Interviewer: The target is a DUF1801 domain-containing protein from Actinomycetes.

Target sequence: MDAHEYVAAVPETHRALFERVDRLLREGRDDLETDLSYGILRYRRPGPARARRPALYLGVWEHGVSLYGWSADRDGGFGERHPDLLGGRGTLKLTQARAGEVPDEDLRALFAAALDGPQG

Starting minibinder: EEEEEEEEEEEKELKVFEKEFKKAISKARKEKKKGKKDDKEVYKKLSNIYDLIISILISKNVSSKNAIPIINILREKISEFQ

This is the structural model for those sequences.
């Protein structure tokens, strides 16, 4: 399975939530690279093949979507604003029921911290 | 030698998760056979376990190559209950 097939298989019940998150990840990052890693989507900044590059992982599950790979100390303040959405180890769980509690700006801040942040 | 010990601990953790997932599968099959649970309840539990395993693998920087065997088991077995 490749990333295109994963996206095509996203259930209709989670399609709108997935597309919202995918759009916000790609916003301002037209060259974001997407592939499969751990059987889920990986979004990476472009860069040399040998370089360590910032990345975020998105999995579509029965509950909705989960975001992985970000750090609590570089989260743009997300954990302070939404502590009850964290699954531990830098995992964010979004359900259809809870996604409305999270402004797009809070997701943008998280993604910027994880993908666009200061060097290092 | 320390690198080998870290890889052994990683393998032990992965085997614990695999074992617990296989136990959950086996229990779900028994309960479905008895008519006590439906596929949606099993799928929900297994999805939560899969989500947790992914979070652990990524947080511990387990390479995706080393994770392939458990990822394949998780995906294959969860699909049985969709």
């Amino acid at each position: 399975m490749d990333a295109h097939e994963y996206v095509a298989a996203v259930p209709e019940t989670h399609r709108a939530l997935f597309e919202r998150v995918d759009r916000l990840l790609r916003e301002g990052r037209d060259d974001l690279e997407t592939d499969l890693s751990y059987g889920i989507l990986r979004y990476r900044r472009p860069g040399p093949a040998r370089a360590r590059r910032p990345a975020l992982y998105l999995g579509v599950w029965e509950h909705g979507v989960s975001l992985y790979g970000w750090s609590a100390d570089r989260d743009g303040g997300f954990g302070e604003r939404h502590p009850d959405l964290l699954g531990g180890r830098g995992t964010l769980k979004l359900t259809q029921a809870r996604a409305g509690e999270v402004p797009d700006e809070d997701l943008r801040a998280l993604f910027a911290a994880a993908l666009d942040g200061p060097q290092g | 030698e320390e690198e080998e010990e870290e890889e052994e601990e990683e393998e032990k953790e992965l085997k614990v998760f695999e074992k617990e997932f296989k136990k959950a599968i086996s229990k779900a099959r028994k309960e479905k056979k008895k008519g006590k649970k439906d596929d949606k309840e099993v799928y929900k539990k297994l999805s939560n376990i899969y989500d947790l395993i992914i979070s652990i693998l990524i947080s511990k920087n387990v390479s995706s190559k080393n994770a392939i065997p458990i990822i394949n088991i998780l995906r294959e077995k969860i699909s049985e209950f969709q």

Designer: Every structure and effect on binding here is a computed prediction, not a measurement.

Interviewer: What does L52D+S64D do to the binder?

Designer: Predicted affinity rises, making this the baseline. In helix 2, D52 hydrogen-bonds to the backbone of target R89, where leucine had no steady partner. In helix 3, position 64 trades contact with target Y38 for a hydrogen bond to target S37. Either aspartate could be responsible.

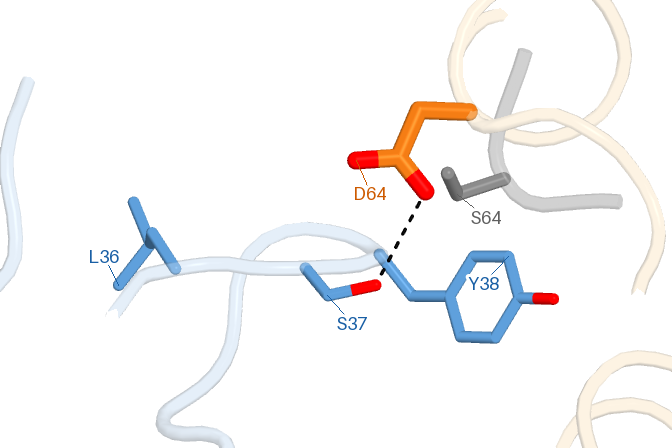
S64D beside target L36, S37 and Y38, with the old side chain gray, the new one orange and target residues blue. Dashes in these pictures mark polar contacts in a single prediction; the text follows the consensus of the predictions, so the two can differ.

Interviewer: And lengthening that side chain with D64E?

Designer: Predicted affinity is about the same, so D64 stays. Glutamate keeps the hydrogen bond to target S37 and adds one to the backbone of target Y38, without evident benefit.

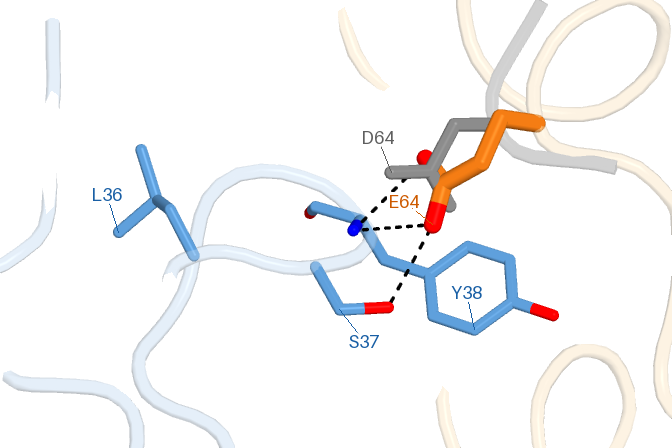
D64E beside target L36, S37 and Y38.

Interviewer: What about S55H, in helix 2?

Designer: The predicted effect is neutral, and serine remains. Histidine gives up a hydrogen bond to target T91 and rests against target R89, perhaps an even trade.

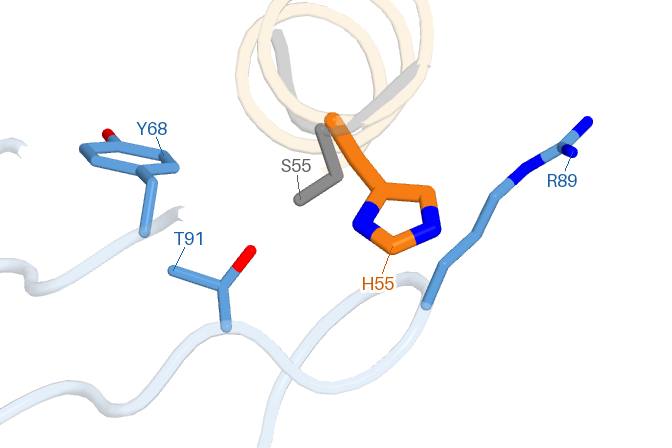
S55H with target Y68, R89 and T91.

Interviewer: How does L57I+I71L fare?

Designer: This mutant is a better predicted binder and becomes the baseline. Both positions still touch target Y38, from helices 2 and 3, though 57 loses its backbone hydrogen bond there. Binder I54 now meets target I40 and binder R75 bonds to the Y38 backbone, while binder D64 loses its bond to target S37. Different branching may fit the tyrosine ring better, but neither mutation can be credited alone.

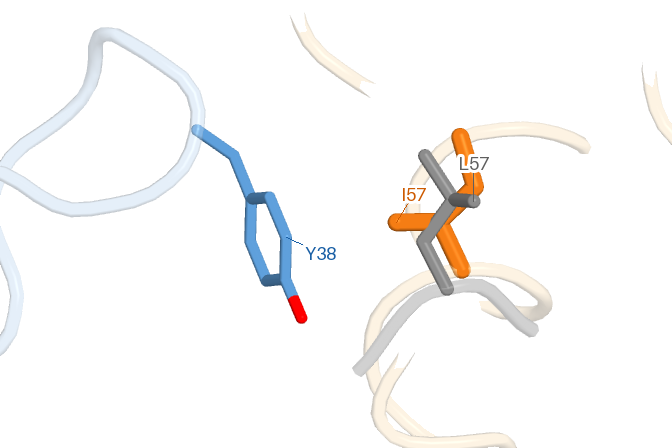
L57I next to target Y38.

Interviewer: What happens with L71Q?

Designer: Predicted affinity falls sharply, so leucine stays. Glutamine still touches target Y38 and even hydrogen-bonds to its backbone, but the contacts just gained by binder I54 and R75 disappear. The site probably needs a hydrophobic side chain: a new hydrogen bond need not repay the cost of taking an amide out of water.

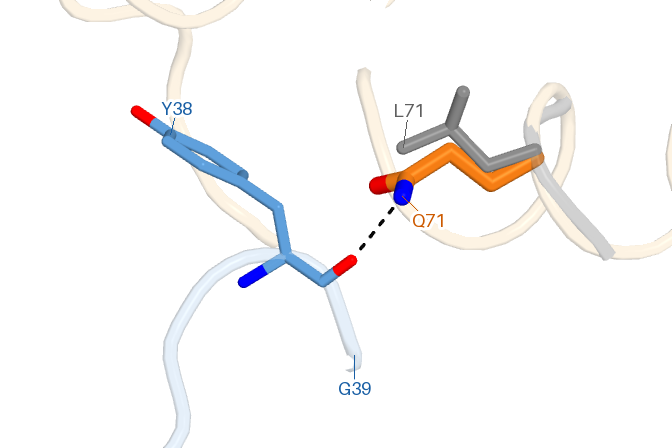
L71Q with target Y38 and G39.

Interviewer: And D51L+I54T, both in helix 2?

Designer: The modelled interface deteriorates severely, and the pair is dropped. In the baseline, D51 forms a salt bridge with target K93 and a hydrogen bond with target Y68, while I54 lies against target I40 and Y68. The mutant cannot be placed reliably, so its contacts are unknown. Losing either the charge or the hydrophobic bulk could matter.

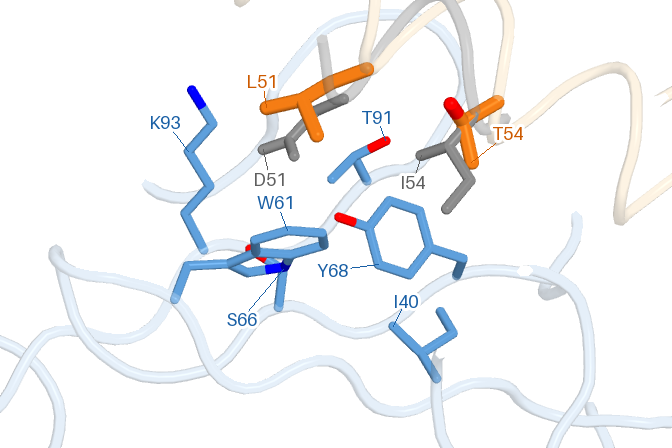
D51L+I54T among target I40, W61, S66, Y68, T91 and K93.

Interviewer: What does R75H do in helix 3?

Designer: Predicted affinity hardly moves, and arginine is retained. Histidine keeps the contact with target W61 but loses the bond to the backbone of target Y38, suggesting that bond is dispensable.

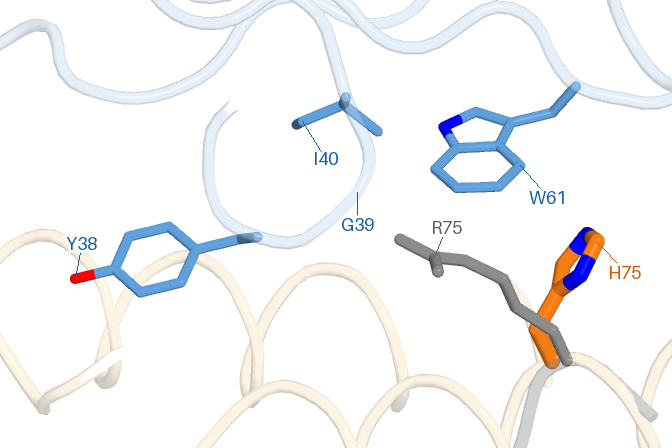
R75H near target Y38, G39, I40 and W61.

Interviewer: And I68T, in the same helix?

Designer: The modelled interface improves, so T68 joins the baseline. Isoleucine only grazed target Y38, whereas threonine settles against it. Binder D64 also hydrogen-bonds to target S37 and the Y38 backbone, although binder I54 leaves target I40. The smaller side chain may let helix 3 sit closer.

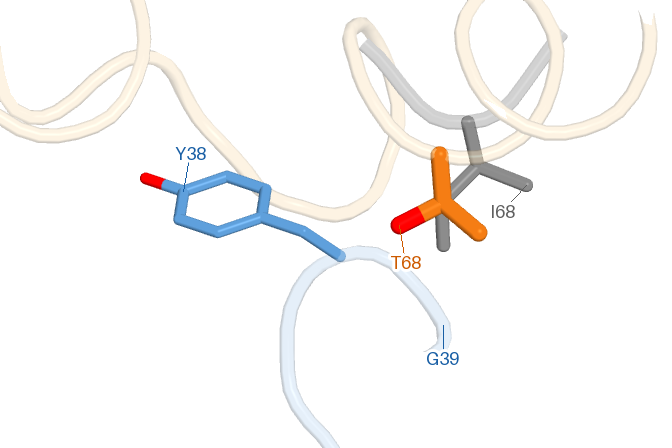
I68T beside target Y38 and G39.

Interviewer: What about D51T by itself?

Designer: It is a far poorer predicted binder, so aspartate stays. Threonine touches target W61 instead of target Y68, T91 and K93, and binder Y43 loses its hydrogen bonds to target E62 and H63. This single mutation suggests that the carboxylate, paired with lysine and tyrosine, holds helix 2 in position.

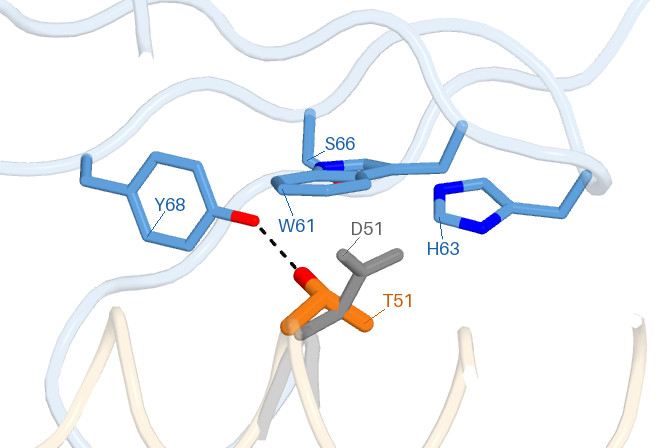
D51T with target W61, H63, S66 and Y68, the old binder overlaid on the new pose.

Interviewer: How about D51F+Q82R?

Designer: The predicted effect is strongly negative, and neither is kept. Phenylalanine lies against target W61 and H63, with no salt bridge to target K93, and binder Y43 again loses its bonds. At the binder's C-terminus, arginine loses glutamine's contact with target E62. The resemblance to D51T points to position 51, though Q82R may contribute.

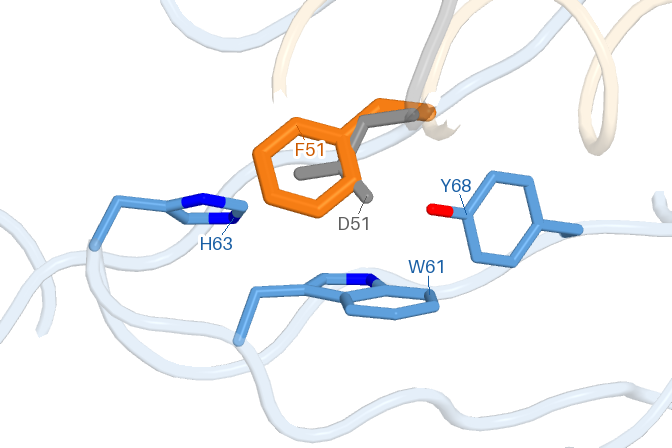
D51F with target W61, H63 and Y68, the old binder overlaid on the new pose.

Interviewer: What comes of I58L+Q82M?

Designer: Predicted affinity falls, and the baseline stands. In helix 2, leucine meets target Y38, Y57 and Y68 just as isoleucine does, and methionine still touches target E62. Binder Y43 loses a bond to the backbone of target H63, but the contacts do not clearly explain the decline.

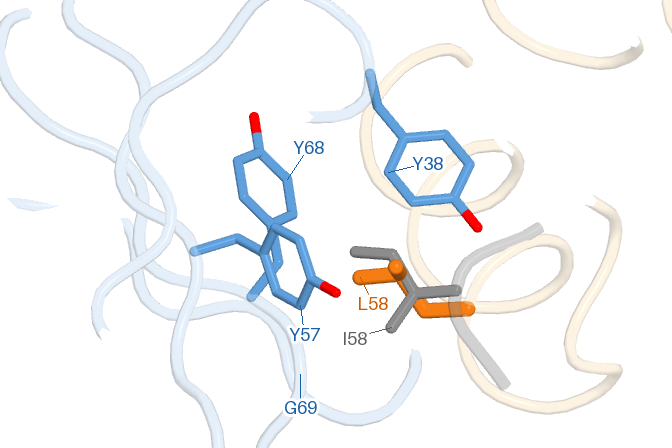
I58L among target Y38, Y57, Y68 and G69.

Interviewer: And S47H+I58K, along helix 2?

Designer: That mutant is a much poorer predicted binder and is set aside. Histidine replaces serine's hydrogen bond to target K93 with contacts to target W61 and H63. Lysine stays against target Y38 and Y57 but exchanges target Y68 for G69, and binder Y43 loses its bonds. A charge probably suits this aromatic cluster badly, although the two mutations' effects cannot be separated.

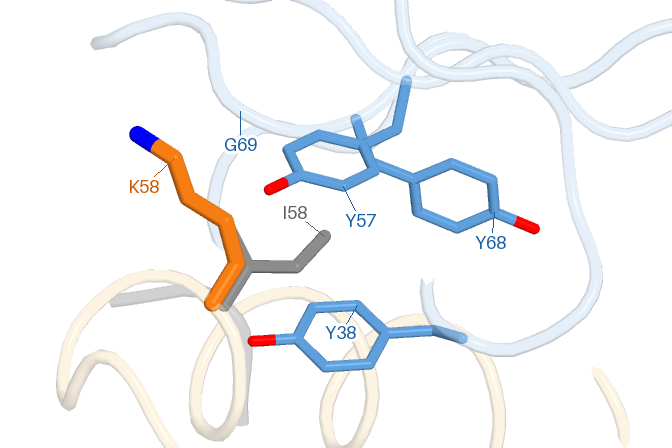
I58K among target Y38, Y57, Y68 and G69.

Interviewer: What does S59E do?

Designer: The predicted effect is positive, and E59 enters the baseline. Serine, late in helix 2, had no steady partner, while glutamate forms a salt bridge with target R89. That pairing plausibly drives the gain, though other contacts shift too: binder N61 now meets target R52, and binder D52 no longer rests against R89.

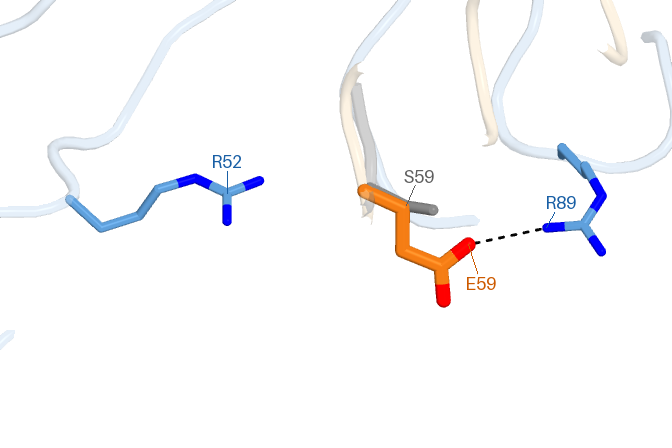
S59E with target R52 and R89.

Interviewer: How does R29I+N61D compare?

Designer: The modelled interface deteriorates, so both are discarded. Position 29, in helix 1, has no steady target contact either way, and loop residue 61 still touches target R52 without forming a salt bridge. Farther off, binder Y43, R75 and Q82 lose interactions with target E62. Those losses may matter, but their cause is unclear.

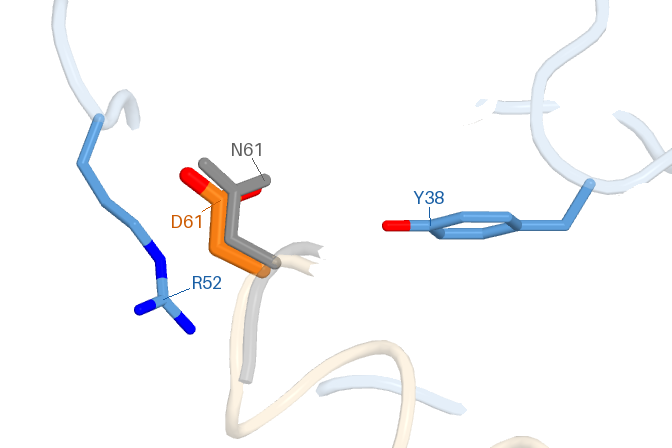
N61D near target Y38 and R52.

Interviewer: And E59D+S63V?

Designer: This is a poorer predicted binder, leaving the baseline unchanged. Aspartate keeps the charge but loses the salt bridge to target R89, probably because it is too short. In the loop, valine loses serine's faint contact with target Y38. The salt bridge from binder R75 to target E62 also goes, and either mutation could contribute.

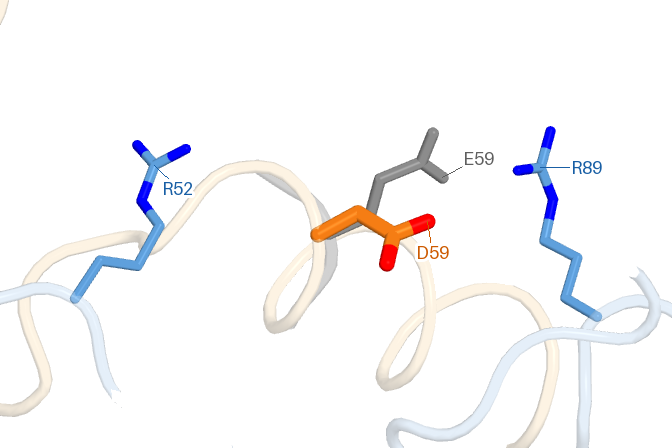
E59D with target R52 and R89.

Interviewer: What about Q82D, at the C-terminus?

Designer: Predicted affinity stays roughly level, so glutamine remains. Aspartate still touches target E62, now bringing like charges together, and binder S55 loses its bond to target T91. A flexible chain end may tolerate the repulsion.

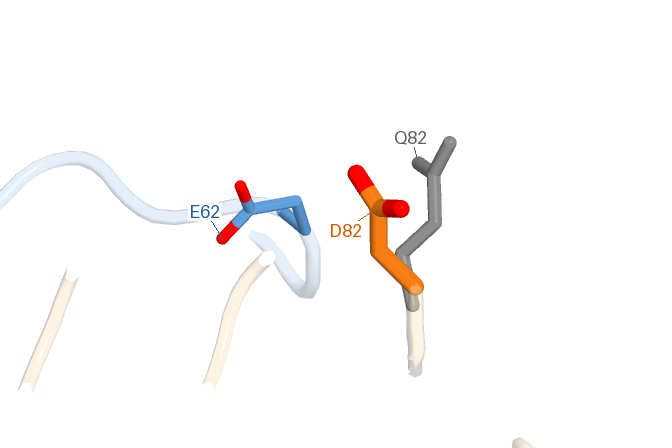
Q82D beside target E62.

Interviewer: And D51G?

Designer: Predicted affinity falls, and D51 is kept. Glycine only brushes target Y68, R89 and T91, losing the hydrogen bond to Y68 and the salt bridge to target K93. Binder D52 and S55 gain bonds to the R89 backbone, which may soften the loss of the carboxylate.

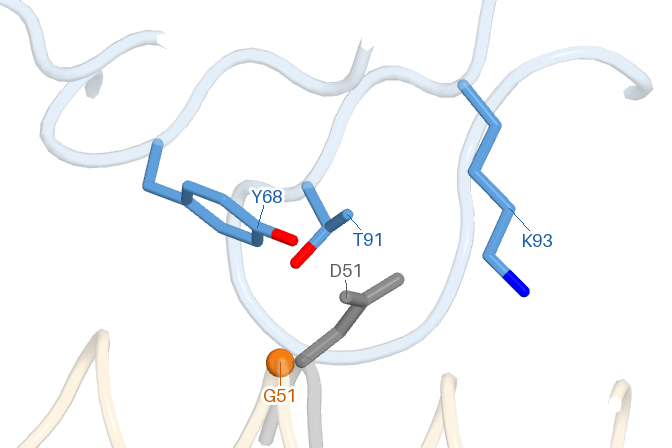
D51G with target Y68, T91 and K93.

Interviewer: Which design comes out best overall?

Designer: The one carrying L52D+L57I+S59E+S64D+I68T+I71L. It is a far better predicted binder than the start, with a confidently modelled interface.

Final sequence: EEEEEEEEEEEKELKVFEKEFKKAISKARKEKKKGKKDDKEVYKKLSNIYDDIISIIIEKNVSDKNATPILNILREKISEFQ

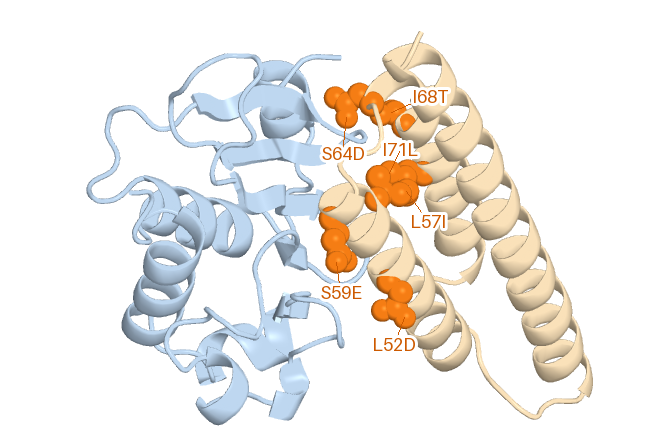
The final complex, with the target pale blue, the binder pale orange and side chains that differ from the start as orange spheres.

Interviewer: What does this target want from a binder?

Designer: The predictions favor hydrophobic contact with its tyrosines, flanked by well-placed acids. Binder I58 sits among target Y38, Y57 and Y68, with binder I54 also against Y68. Binder I57, A67, L71 and a compact T68 surround target Y38.

Among the acids, they favor aspartate at 51 for target K93 and Y68, glutamate at 59 to reach target R89, and either at 64 for target S37. Binder Y43 adds hydrogen bonds to target E62 and H63, though it is never varied. Binder positions 55, 75 and 82 each tolerate the substitution tried alone.

The predictions argue against removing the carboxylate at 51 or putting a polar amide at 71. Less certainly, since those mutations come in pairs, they also disfavor replacing I58 or shortening E59.